Computational notebook: minibinder mutations against a YolD-like family protein

The target is a YolD-like family protein from Bacillaceae; the sequence used may be one domain of it.

Target sequence: MQQDRGSIKWTSLMLPEHVDLLRNLWQEDKKTSKPILDPQEIEIINDQLIYAYKQQHSVALTVYKDHAVNDYIGTIIKLDKNTNHVSLQLNKYEEVTVNFKNIISISPK

Starting binder, the first parent: SEAGDRFAEEIIRIGRELIRRAENGEDIDDIIRRLRRTIDEVKKISDDDIVFLALFFLIQLIEYLKAKKKQ

A model of the two together, with the target as the first chain:
């Protein structure tokens, strides 16, 4: 039985129906990525940010960005009001800058 | 500053009230517009860091309301 390969002469490329299947599986995998905070959680995070900034206390921030969750421990040293970013001093040599909208949790450290 | 702290507290109260109104059935788009207007007006009159942190509460409330609209 000889199969005609003319309809898949670009077989170094995937078939269209396989591309759609893989795209759908990948899109399903991406759907449940960022938690949606309710107003009570938002207020708690905000109160803790204000308190920690005023007291210069160390905090643990949980940040969600690009499908990843990262924790940072440090003190808030800078607020960028034009970009809505906060900078944490992690140690003597390292700082991180994160967008406020990506903060999903804060706790005292 | 004392003045900045009081202003920040008032911003938080505004955010709470606007969320309460949205939850009571007021138009979500109108509430978002009011939140944005509040943010813009406060930015014109204050550079205080604590006031700015309070504005972040309002910014996050806008994101919450946008997500709620899409449900």
């Amino acid at each position: 039985m000889q199969q005609d390969r003319g309809s898949i002469k670009w077989t170094s490329l995937m078939l269209p129906e396989h591309v759609d299947l893989l795209r759908n599986l990948w899109q399903e995998d991406k759907k449940t990525s960022k938690p949606i905070l309710d107003p009570q959680e938002i207020e708690i995070i905000n109160d803790q940010l204000i308190y920690a900034y005023k007291q210069q206390h160390s905090v643990a921030l949980t940040v969600y960005k690009d499908h990843a969750v990262n924790d940072y421990i440090g003190t808030i040293i800078k607020l960028d009001k034009n970009t809505n970013h906060v900078s944490l001093q992690l140690n003597k040599y390292e700082e991180v800058t994160v967008n406020f909208k990506n903060i999903i949790s804060i706790s005292p450290k | 500053s004392e003045a900045g702290d009081r202003f920040a507290e008032e911003i938080i109260r505004i955010g709470r009230e606007l969320i309460r109104r949205a939850e009571n059935g007021e138009d979500i788009d109108d509430i978002i517009r009011r939140l944005r207007r509040t943010i813009d007006e406060v930015k014109k009159i204050s550079d205080d860091d604590i006031v700015f942190l309070a504005l972040f509460f309002l910014i996050q409330l806008i994101e919450y309301l946008k997500a709620k609209k899409k449900q």

The structures and the effects on binding described here are all computed by a prediction model, not measured, and real binding may differ.

1. The first mutant carries three mutations in helix 3 of the binder: Phe57→Glu, Gln60→Phe and Tyr64→Arg. In the parent, Phe57 lies against the target's Ile42, Glu43 and Asn46, Gln60 against Ile42, and Tyr64 against Asp38 and Pro39. The mutant is predicted to bind far worse, and the parent stays. The model cannot settle on a placement for the mutant, so there are no new contacts to read. Glu57 would bring a negative charge near the target's Glu43, which may contribute, but the three mutations are not separated.

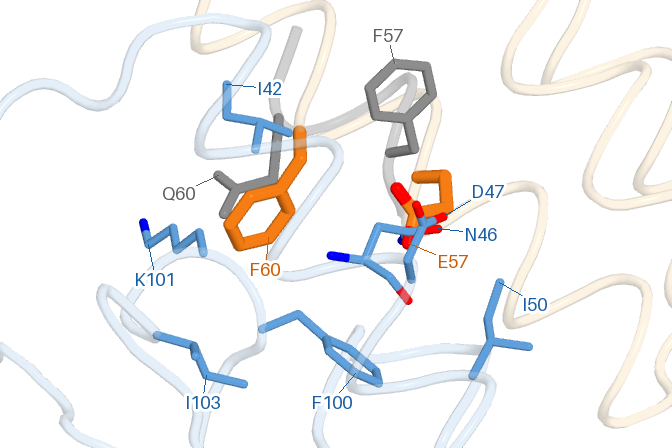
Close-up of Phe57→Glu and Gln60→Phe laid onto the parent's pose, with the old side chains gray, the new ones orange and target residues including Ile42, Asn46 and Phe100 blue. Only one of the repeated predictions is pictured each time, with dashes for its possible hydrogen bonds; the text follows the consensus of the predictions, so the two can differ.

2. Phe57→Leu is made alone. The parent's Phe57, in helix 3, rests on the target's Ile42, Glu43 and Asn46. Predicted affinity hardly moves, and the parent is kept. Leu57 touches the same three residues, and the binder's Ile59 now also meets the target's Asn84. Leucine is smaller and not aromatic but still greasy, which probably explains why so little changes.

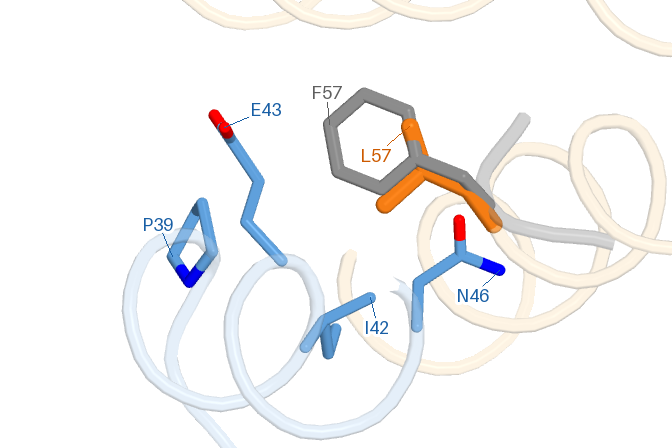
Close-up of Phe57→Leu, with the target's Pro39, Ile42, Glu43 and Asn46.

3. Asp49→Leu changes a helix 3 residue that, in the parent, hydrogen-bonds to the target's Tyr53, forms a salt bridge with its Lys81, and lies against Tyr53 and Leu79. The mutant is predicted to bind better and becomes the new parent, so Leu49 is carried forward. Leu49 keeps its contact with Tyr53 and Leu79 but gives up the hydrogen bond and the salt bridge. Elsewhere, the binder's Phe56 picks up Ile45 and Asn46, and the backbone hydrogen bond to Lys81 passes from Asp47 to Lys43. Greasy contact at 49 may make up for the lost charge pair, though the contacts do not settle the point.

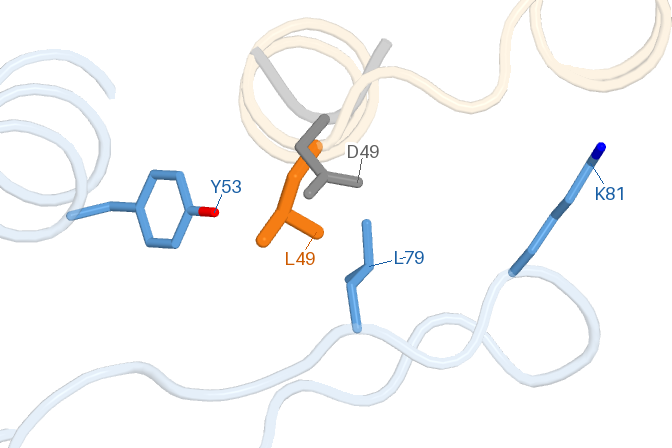
Close-up of Asp49→Leu, with the target's Tyr53, Leu79 and Lys81.

4. Phe57→Leu is made again, this time in the parent with Leu49. Phe57 still sits against the target's Ile42, Glu43 and Asn46. Now predicted affinity falls, and the parent is unchanged. Leu57 reaches the same three residues, and the binder's Arg16 gains contact with Glu43. The contact list does not explain the drop; the loss of the larger aromatic ring is a possible cause, but one that mattered little in the earlier parent.

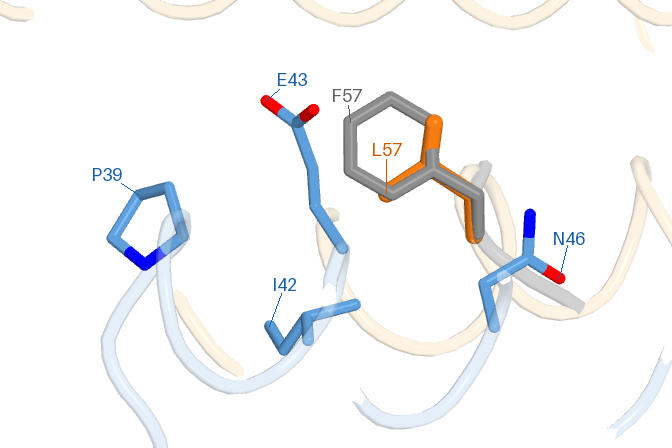
Close-up of Phe57→Leu in the Leu49 parent, with the target's Pro39, Ile42, Glu43 and Asn46.

5. Ile59→Arg falls in helix 3, where the parent's Ile59 lies against the target's Asn84 and Phe100. Predicted affinity falls steeply, and the parent stays. Arg59 only grazes Asn84 and loses Phe100, while the binder's Lys43 loses its hydrogen bonds to Lys81 and Asn84. A long, charged side chain is probably a poor replacement for a greasy one beside Phe100.

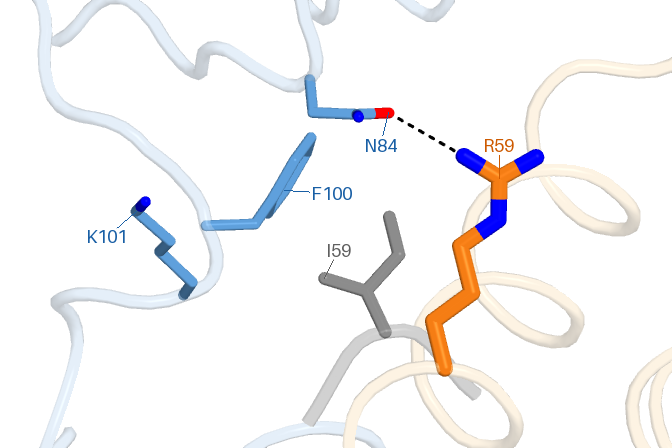
Close-up of Ile59→Arg, with the target's Asn84, Phe100 and Lys101.

6. Phe56→Asn replaces a helix 3 ring that touches the target's Ile45, Asn46, Leu49, Phe100 and Ile103. The mutant is predicted to bind far worse and is set aside. Of those five contacts, Asn56 keeps only Phe100. The binder's Gln60 also loses a hydrogen bond to the backbone of Lys101, while its Leu61 gains Ile42. The likely reason is that a small polar side chain gives up most of the greasy contact and gains no hydrogen bond in return.

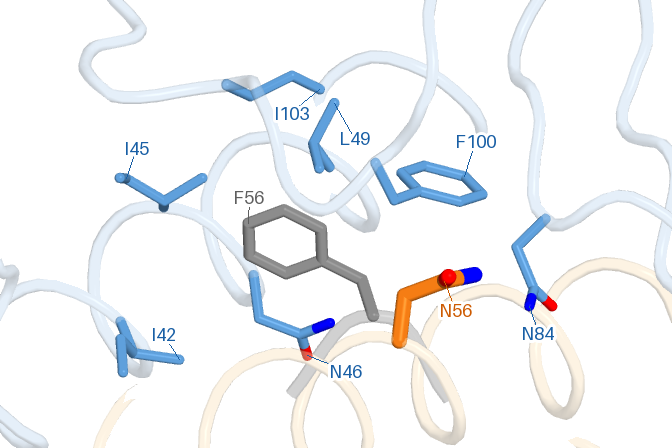
Close-up of Phe56→Asn, with target residues including Ile45, Leu49, Phe100 and Ile103.

7. Leu53→Ile is a subtle change in helix 3, where the parent's Leu53 nestles against the target's Ile50 and Tyr53. Even so, the mutant is predicted to bind far worse, and the parent holds. Ile53 actually touches more of the target: Leu49, Ile50, Tyr53 and Leu79, with a backbone hydrogen bond to Asn46. Two Lys43 hydrogen bonds and the contact between the binder's Phe56 and the target's Ile45 disappear. The contacts at 53 do not explain so large a fall.

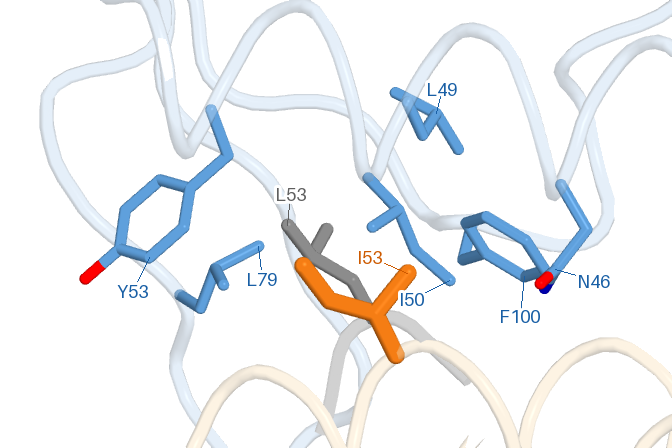
Close-up of Leu53→Ile, with target residues including Leu49, Ile50, Tyr53 and Leu79.

8. Asp47→Thr alters a loop residue of the binder that forms a salt bridge with the target's Lys81. Predicted affinity is essentially unchanged, and the parent remains. Thr47 is uncharged and merely brushes Lys81, so this salt bridge seems to contribute little to the predicted binding.

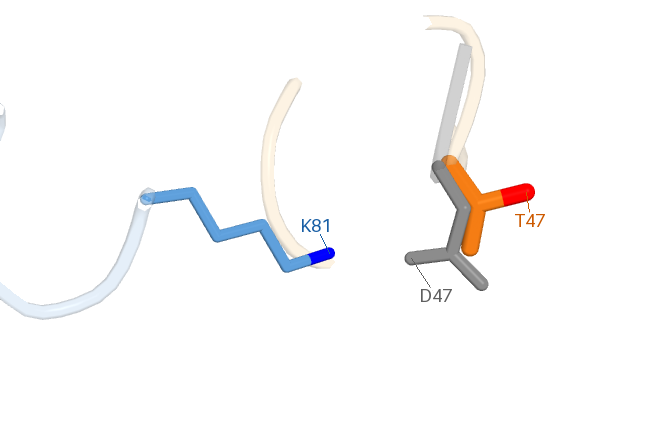
Close-up of Asp47→Thr, with the target's Lys81.

9. Asp47→Glu tests the same loop position, again starting from the salt bridge with the target's Lys81. The mutant is predicted to bind about as well as the parent, which is retained. Glu47 keeps the salt bridge, as expected of a side chain with the same charge and one more carbon.

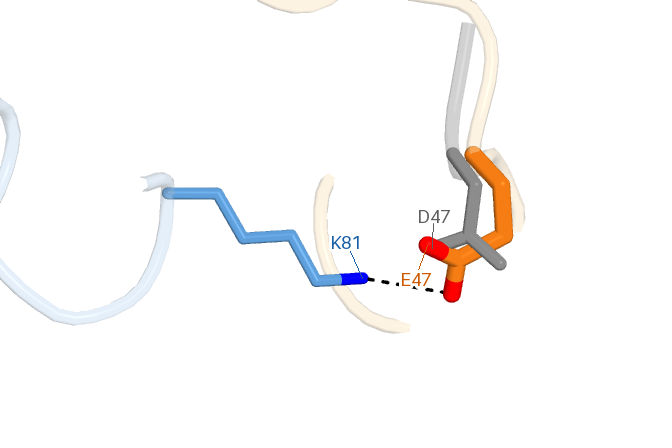
Close-up of Asp47→Glu, with the target's Lys81.

10. Phe56→Gln returns to the helix 3 ring that meets the target's Ile45, Asn46, Leu49, Phe100 and Ile103. This time predicted affinity stays about level, and the parent is kept. Gln56 holds on to Phe100 and hydrogen-bonds to Asn84. Around it, Lys43 loses its hydrogen bonds to Lys81 and Asn84, while the binder's Asp47 gains a backbone hydrogen bond to Lys81. The longer amide, unlike asparagine, finds a polar partner, which may offset the lost greasy contact.

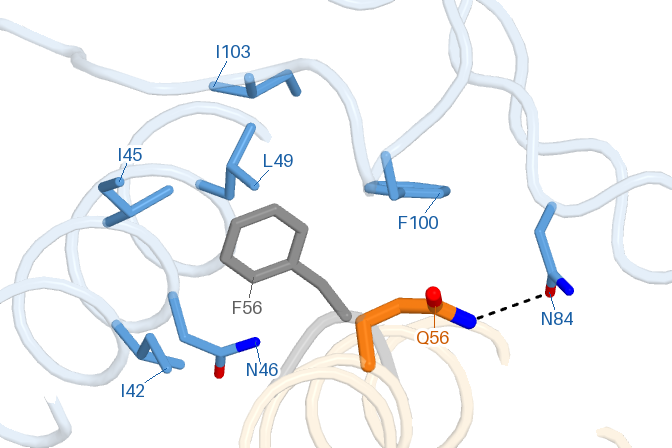
Close-up of Phe56→Gln, with target residues including Ile45, Leu49, Asn84 and Phe100.

11. Gln60→Glu changes a helix 3 side chain that touches the target's Ile42 and Lys101 and hydrogen-bonds to the backbone of Phe100, Lys101 and Ile103. The mutant is predicted to bind far worse, and the parent is unchanged. Glu60 still touches Ile42 and Lys101 but keeps only the hydrogen bond to the backbone of Lys101. A charged acid probably cannot replace the neutral amide's set of hydrogen bonds here, even with a lysine nearby.

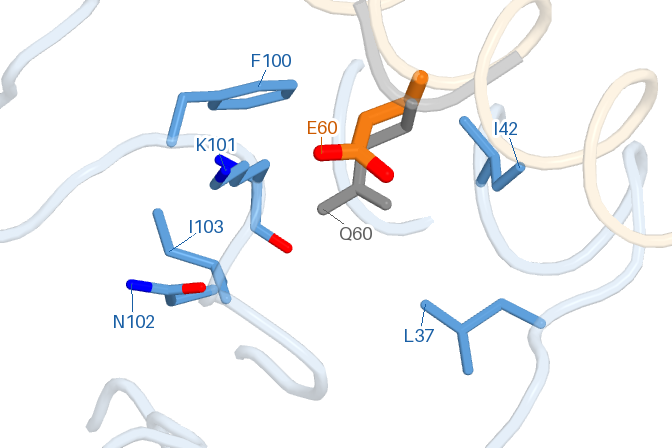
Close-up of Gln60→Glu, with target residues including Ile42, Phe100, Lys101 and Ile103.

12. Three helix 3 mutations come together: Phe52→Tyr, Gln60→Thr and Tyr64→Leu. In the parent, Phe52 lies against the target's Leu79 and Lys81, Gln60 makes the contacts just described, and Tyr64 covers Asp38 and Pro39. Predicted affinity drops sharply, and the parent stays. The mutant gets no reliable placement. Thr60 is shorter than glutamine and may not reach the same partners, but no single mutation can be blamed.

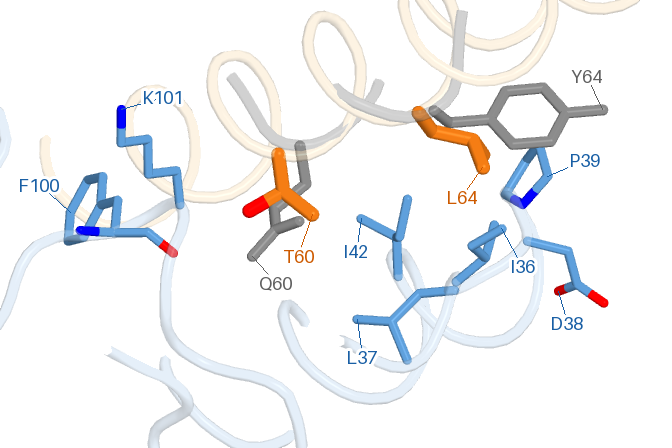
Close-up of Gln60→Thr and Tyr64→Leu laid onto the parent's pose, with target residues including Asp38, Pro39, Ile42 and Phe100.

13. Ile59→Ser revisits the helix 3 residue that rests on the target's Asn84 and Phe100. The mutant is predicted to bind far worse, and the parent is retained. Ser59 makes no lasting contact with the target, and Lys43 again loses its hydrogen bonds to Lys81 and Asn84, though Arg16 gains contact with Glu43. Serine is probably too small and too polar to fill isoleucine's place.

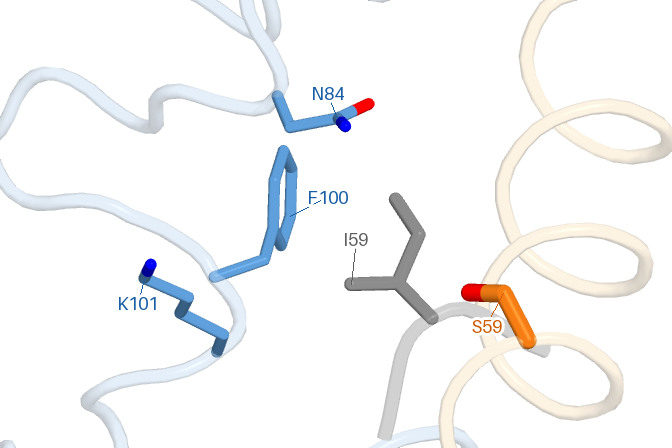
Close-up of Ile59→Ser, with the target's Asn84, Phe100 and Lys101.

14. This mutant combines Asp47→Gln in the loop with Ala54→Phe and Phe57→His in helix 3. The parent's Asp47 pairs with the target's Lys81, Ala54 lightly brushes Asn46 and Ile50, and Phe57 lies against Ile42, Glu43 and Asn46. Predicted affinity falls heavily, and the parent holds. The model offers no trustworthy pose. Phe54 is far bulkier than alanine and could crowd the interface, but the mutations are not tested apart.

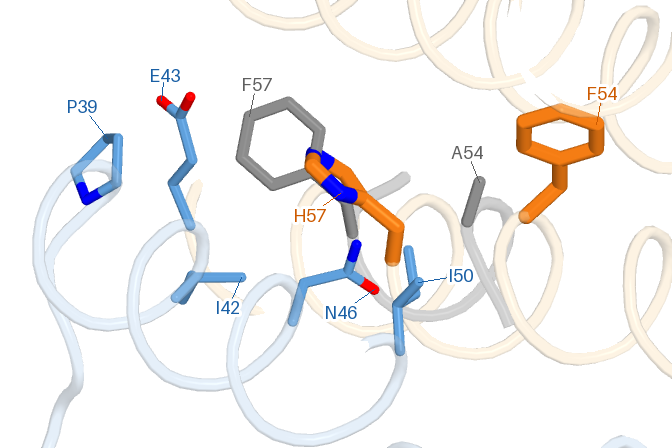
Close-up of Ala54→Phe and Phe57→His laid onto the parent's pose, with target residues including Ile42, Glu43, Asn46 and Ile50.

15. Glu23→Ala in helix 1, Ser46→Thr in the loop and Ala67→Val in helix 3 are made together. In the parent, Glu23 and Ser46 make only glancing contact with the target's Pro39 and Lys81, while Ala67 sits on Ile36. The mutant is predicted to bind far worse and is not carried forward. Val67 still meets Ile36, but Ala23 and Thr46 have no steady partner, and the Lys43 hydrogen bonds to Lys81 and Asn84 are gone. The contacts do not show which mutation is responsible.

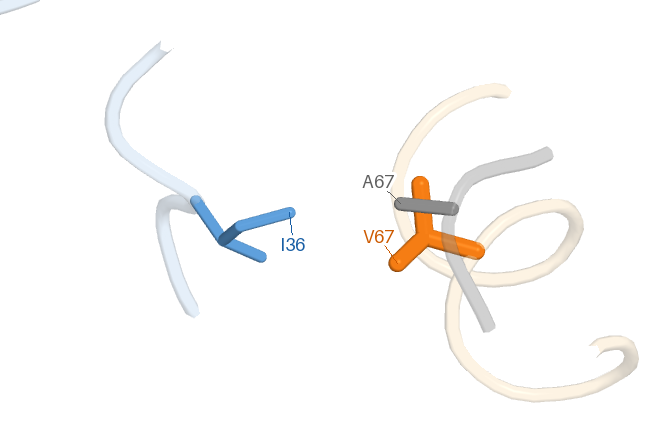
Close-up of Ala67→Val, with the target's Ile36.

16. Lys43→Trp in helix 2 joins Ala54→Ser and Phe56→His in helix 3. The parent's Lys43 hydrogen-bonds to the target's Lys81 and Asn84, Ala54 skims Asn46 and Ile50, and Phe56 touches Ile45, Asn46, Leu49, Phe100 and Ile103. Predicted affinity is much lower, and the parent remains. No dependable pose emerges. Trp43 loses lysine's charge and His56 is more polar than phenylalanine, but their shares cannot be divided.

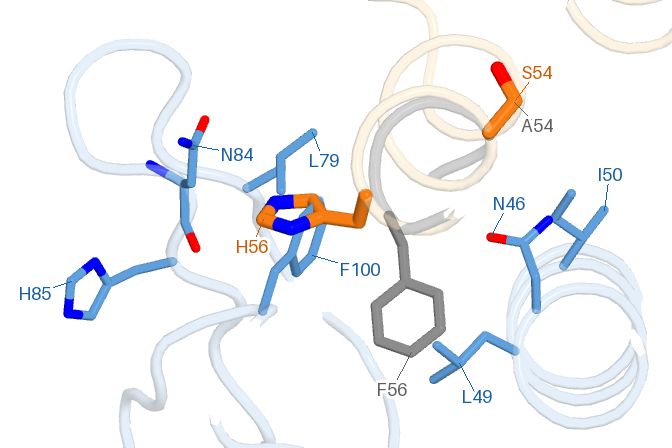
Close-up of Ala54→Ser and Phe56→His laid onto the parent's pose, with target residues including Asn46, Leu49, Ile50 and Phe100.

17. Ile19→Phe in helix 1, Asp47→Gln in the loop and Phe56→Asn in helix 3 form the next mutant. The parent's Ile19 lies on the target's Pro39, Asp47 pairs with Lys81, and Phe56 has its five contacts. The mutant is predicted to bind far worse, and the parent stays. Its pose is too uncertain to interpret. Phe56→Asn alone already has an effect of this kind, so it may account for much of the loss; the other two remain unresolved.

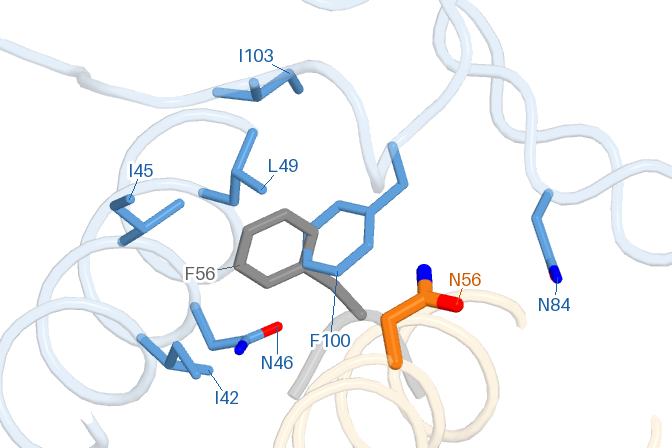
Close-up of Phe56→Asn in the triple mutant, with target residues including Ile45, Leu49, Phe100 and Ile103.

18. Arg34→Leu in helix 2 is combined with Leu49→Asp and Gln60→Asn in helix 3. The parent's Arg34 has no settled contact with the target, Leu49 lies against Tyr53 and Leu79, and Gln60 touches Ile42 and Lys101 and hydrogen-bonds to the backbone of Phe100, Lys101 and Ile103. The mutant is predicted to bind better and becomes the new parent, with all three mutations carried forward. Asp49 regains the hydrogen bond to Tyr53 and the salt bridge with Lys81, while Asp47 loses its own. Asn60 keeps Ile42 and the hydrogen bond to the backbone of Phe100, Phe56 gains Ile42, and Leu34 still touches nothing steadily. The recovered charge pair may help, but none of the three is isolated.

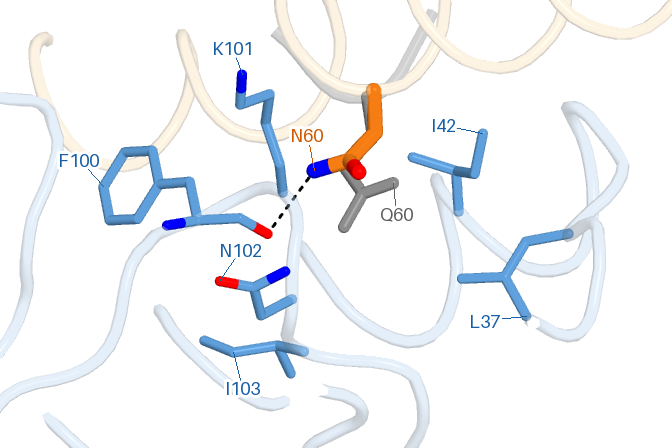
Close-up of Gln60→Asn, with target residues including Ile42, Phe100, Lys101 and Ile103.

This last mutant is the overall best, and is predicted to bind far better than the starting binder. It differs from the start only by Leu34 and Asn60, because position 49 is aspartate again.

Final binder: SEAGDRFAEEIIRIGRELIRRAENGEDIDDIIRLLRRTIDEVKKISDDDIVFLALFFLINLIEYLKAKKKQ

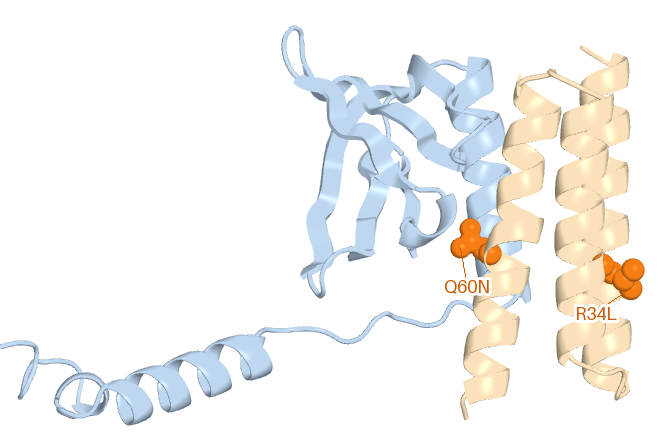
The whole final complex, with the target pale blue, the binder pale orange and the side chains that differ from the start shown as orange spheres.

What this target wants, as far as the predictions go, is a mostly greasy helix 3 with a few well-placed polar groups. At 59, they favor isoleucine against the target's Phe100 and Asn84; arginine and serine both fare far worse. At 53, they favor leucine over even the closely related isoleucine, for reasons the contacts leave open. At 56, phenylalanine is a sound choice among Ile42, Ile45, Leu49, Phe100 and Ile103; glutamine is tolerated, asparagine is not. At 57, phenylalanine is the safer choice, since leucine is neutral in one parent and worse in another.

Polar positions need closer matching. At 60, a neutral amide is favored and glutamate is to be avoided; asparagine appears in the best design, but its own effect is untested. At 49, both leucine and aspartate appear in improved designs, so greasy contact with Tyr53 and Leu79 and a charge pair with Lys81 both remain open options. At 47, the predictions are forgiving: threonine and glutamate do as well as aspartate. Leu34 comes with the best design without touching the target steadily, so its role is unknown. The predictions also give reason for caution about changing several contact residues at once, since most such mutants lose their predicted pose and leave little to learn from.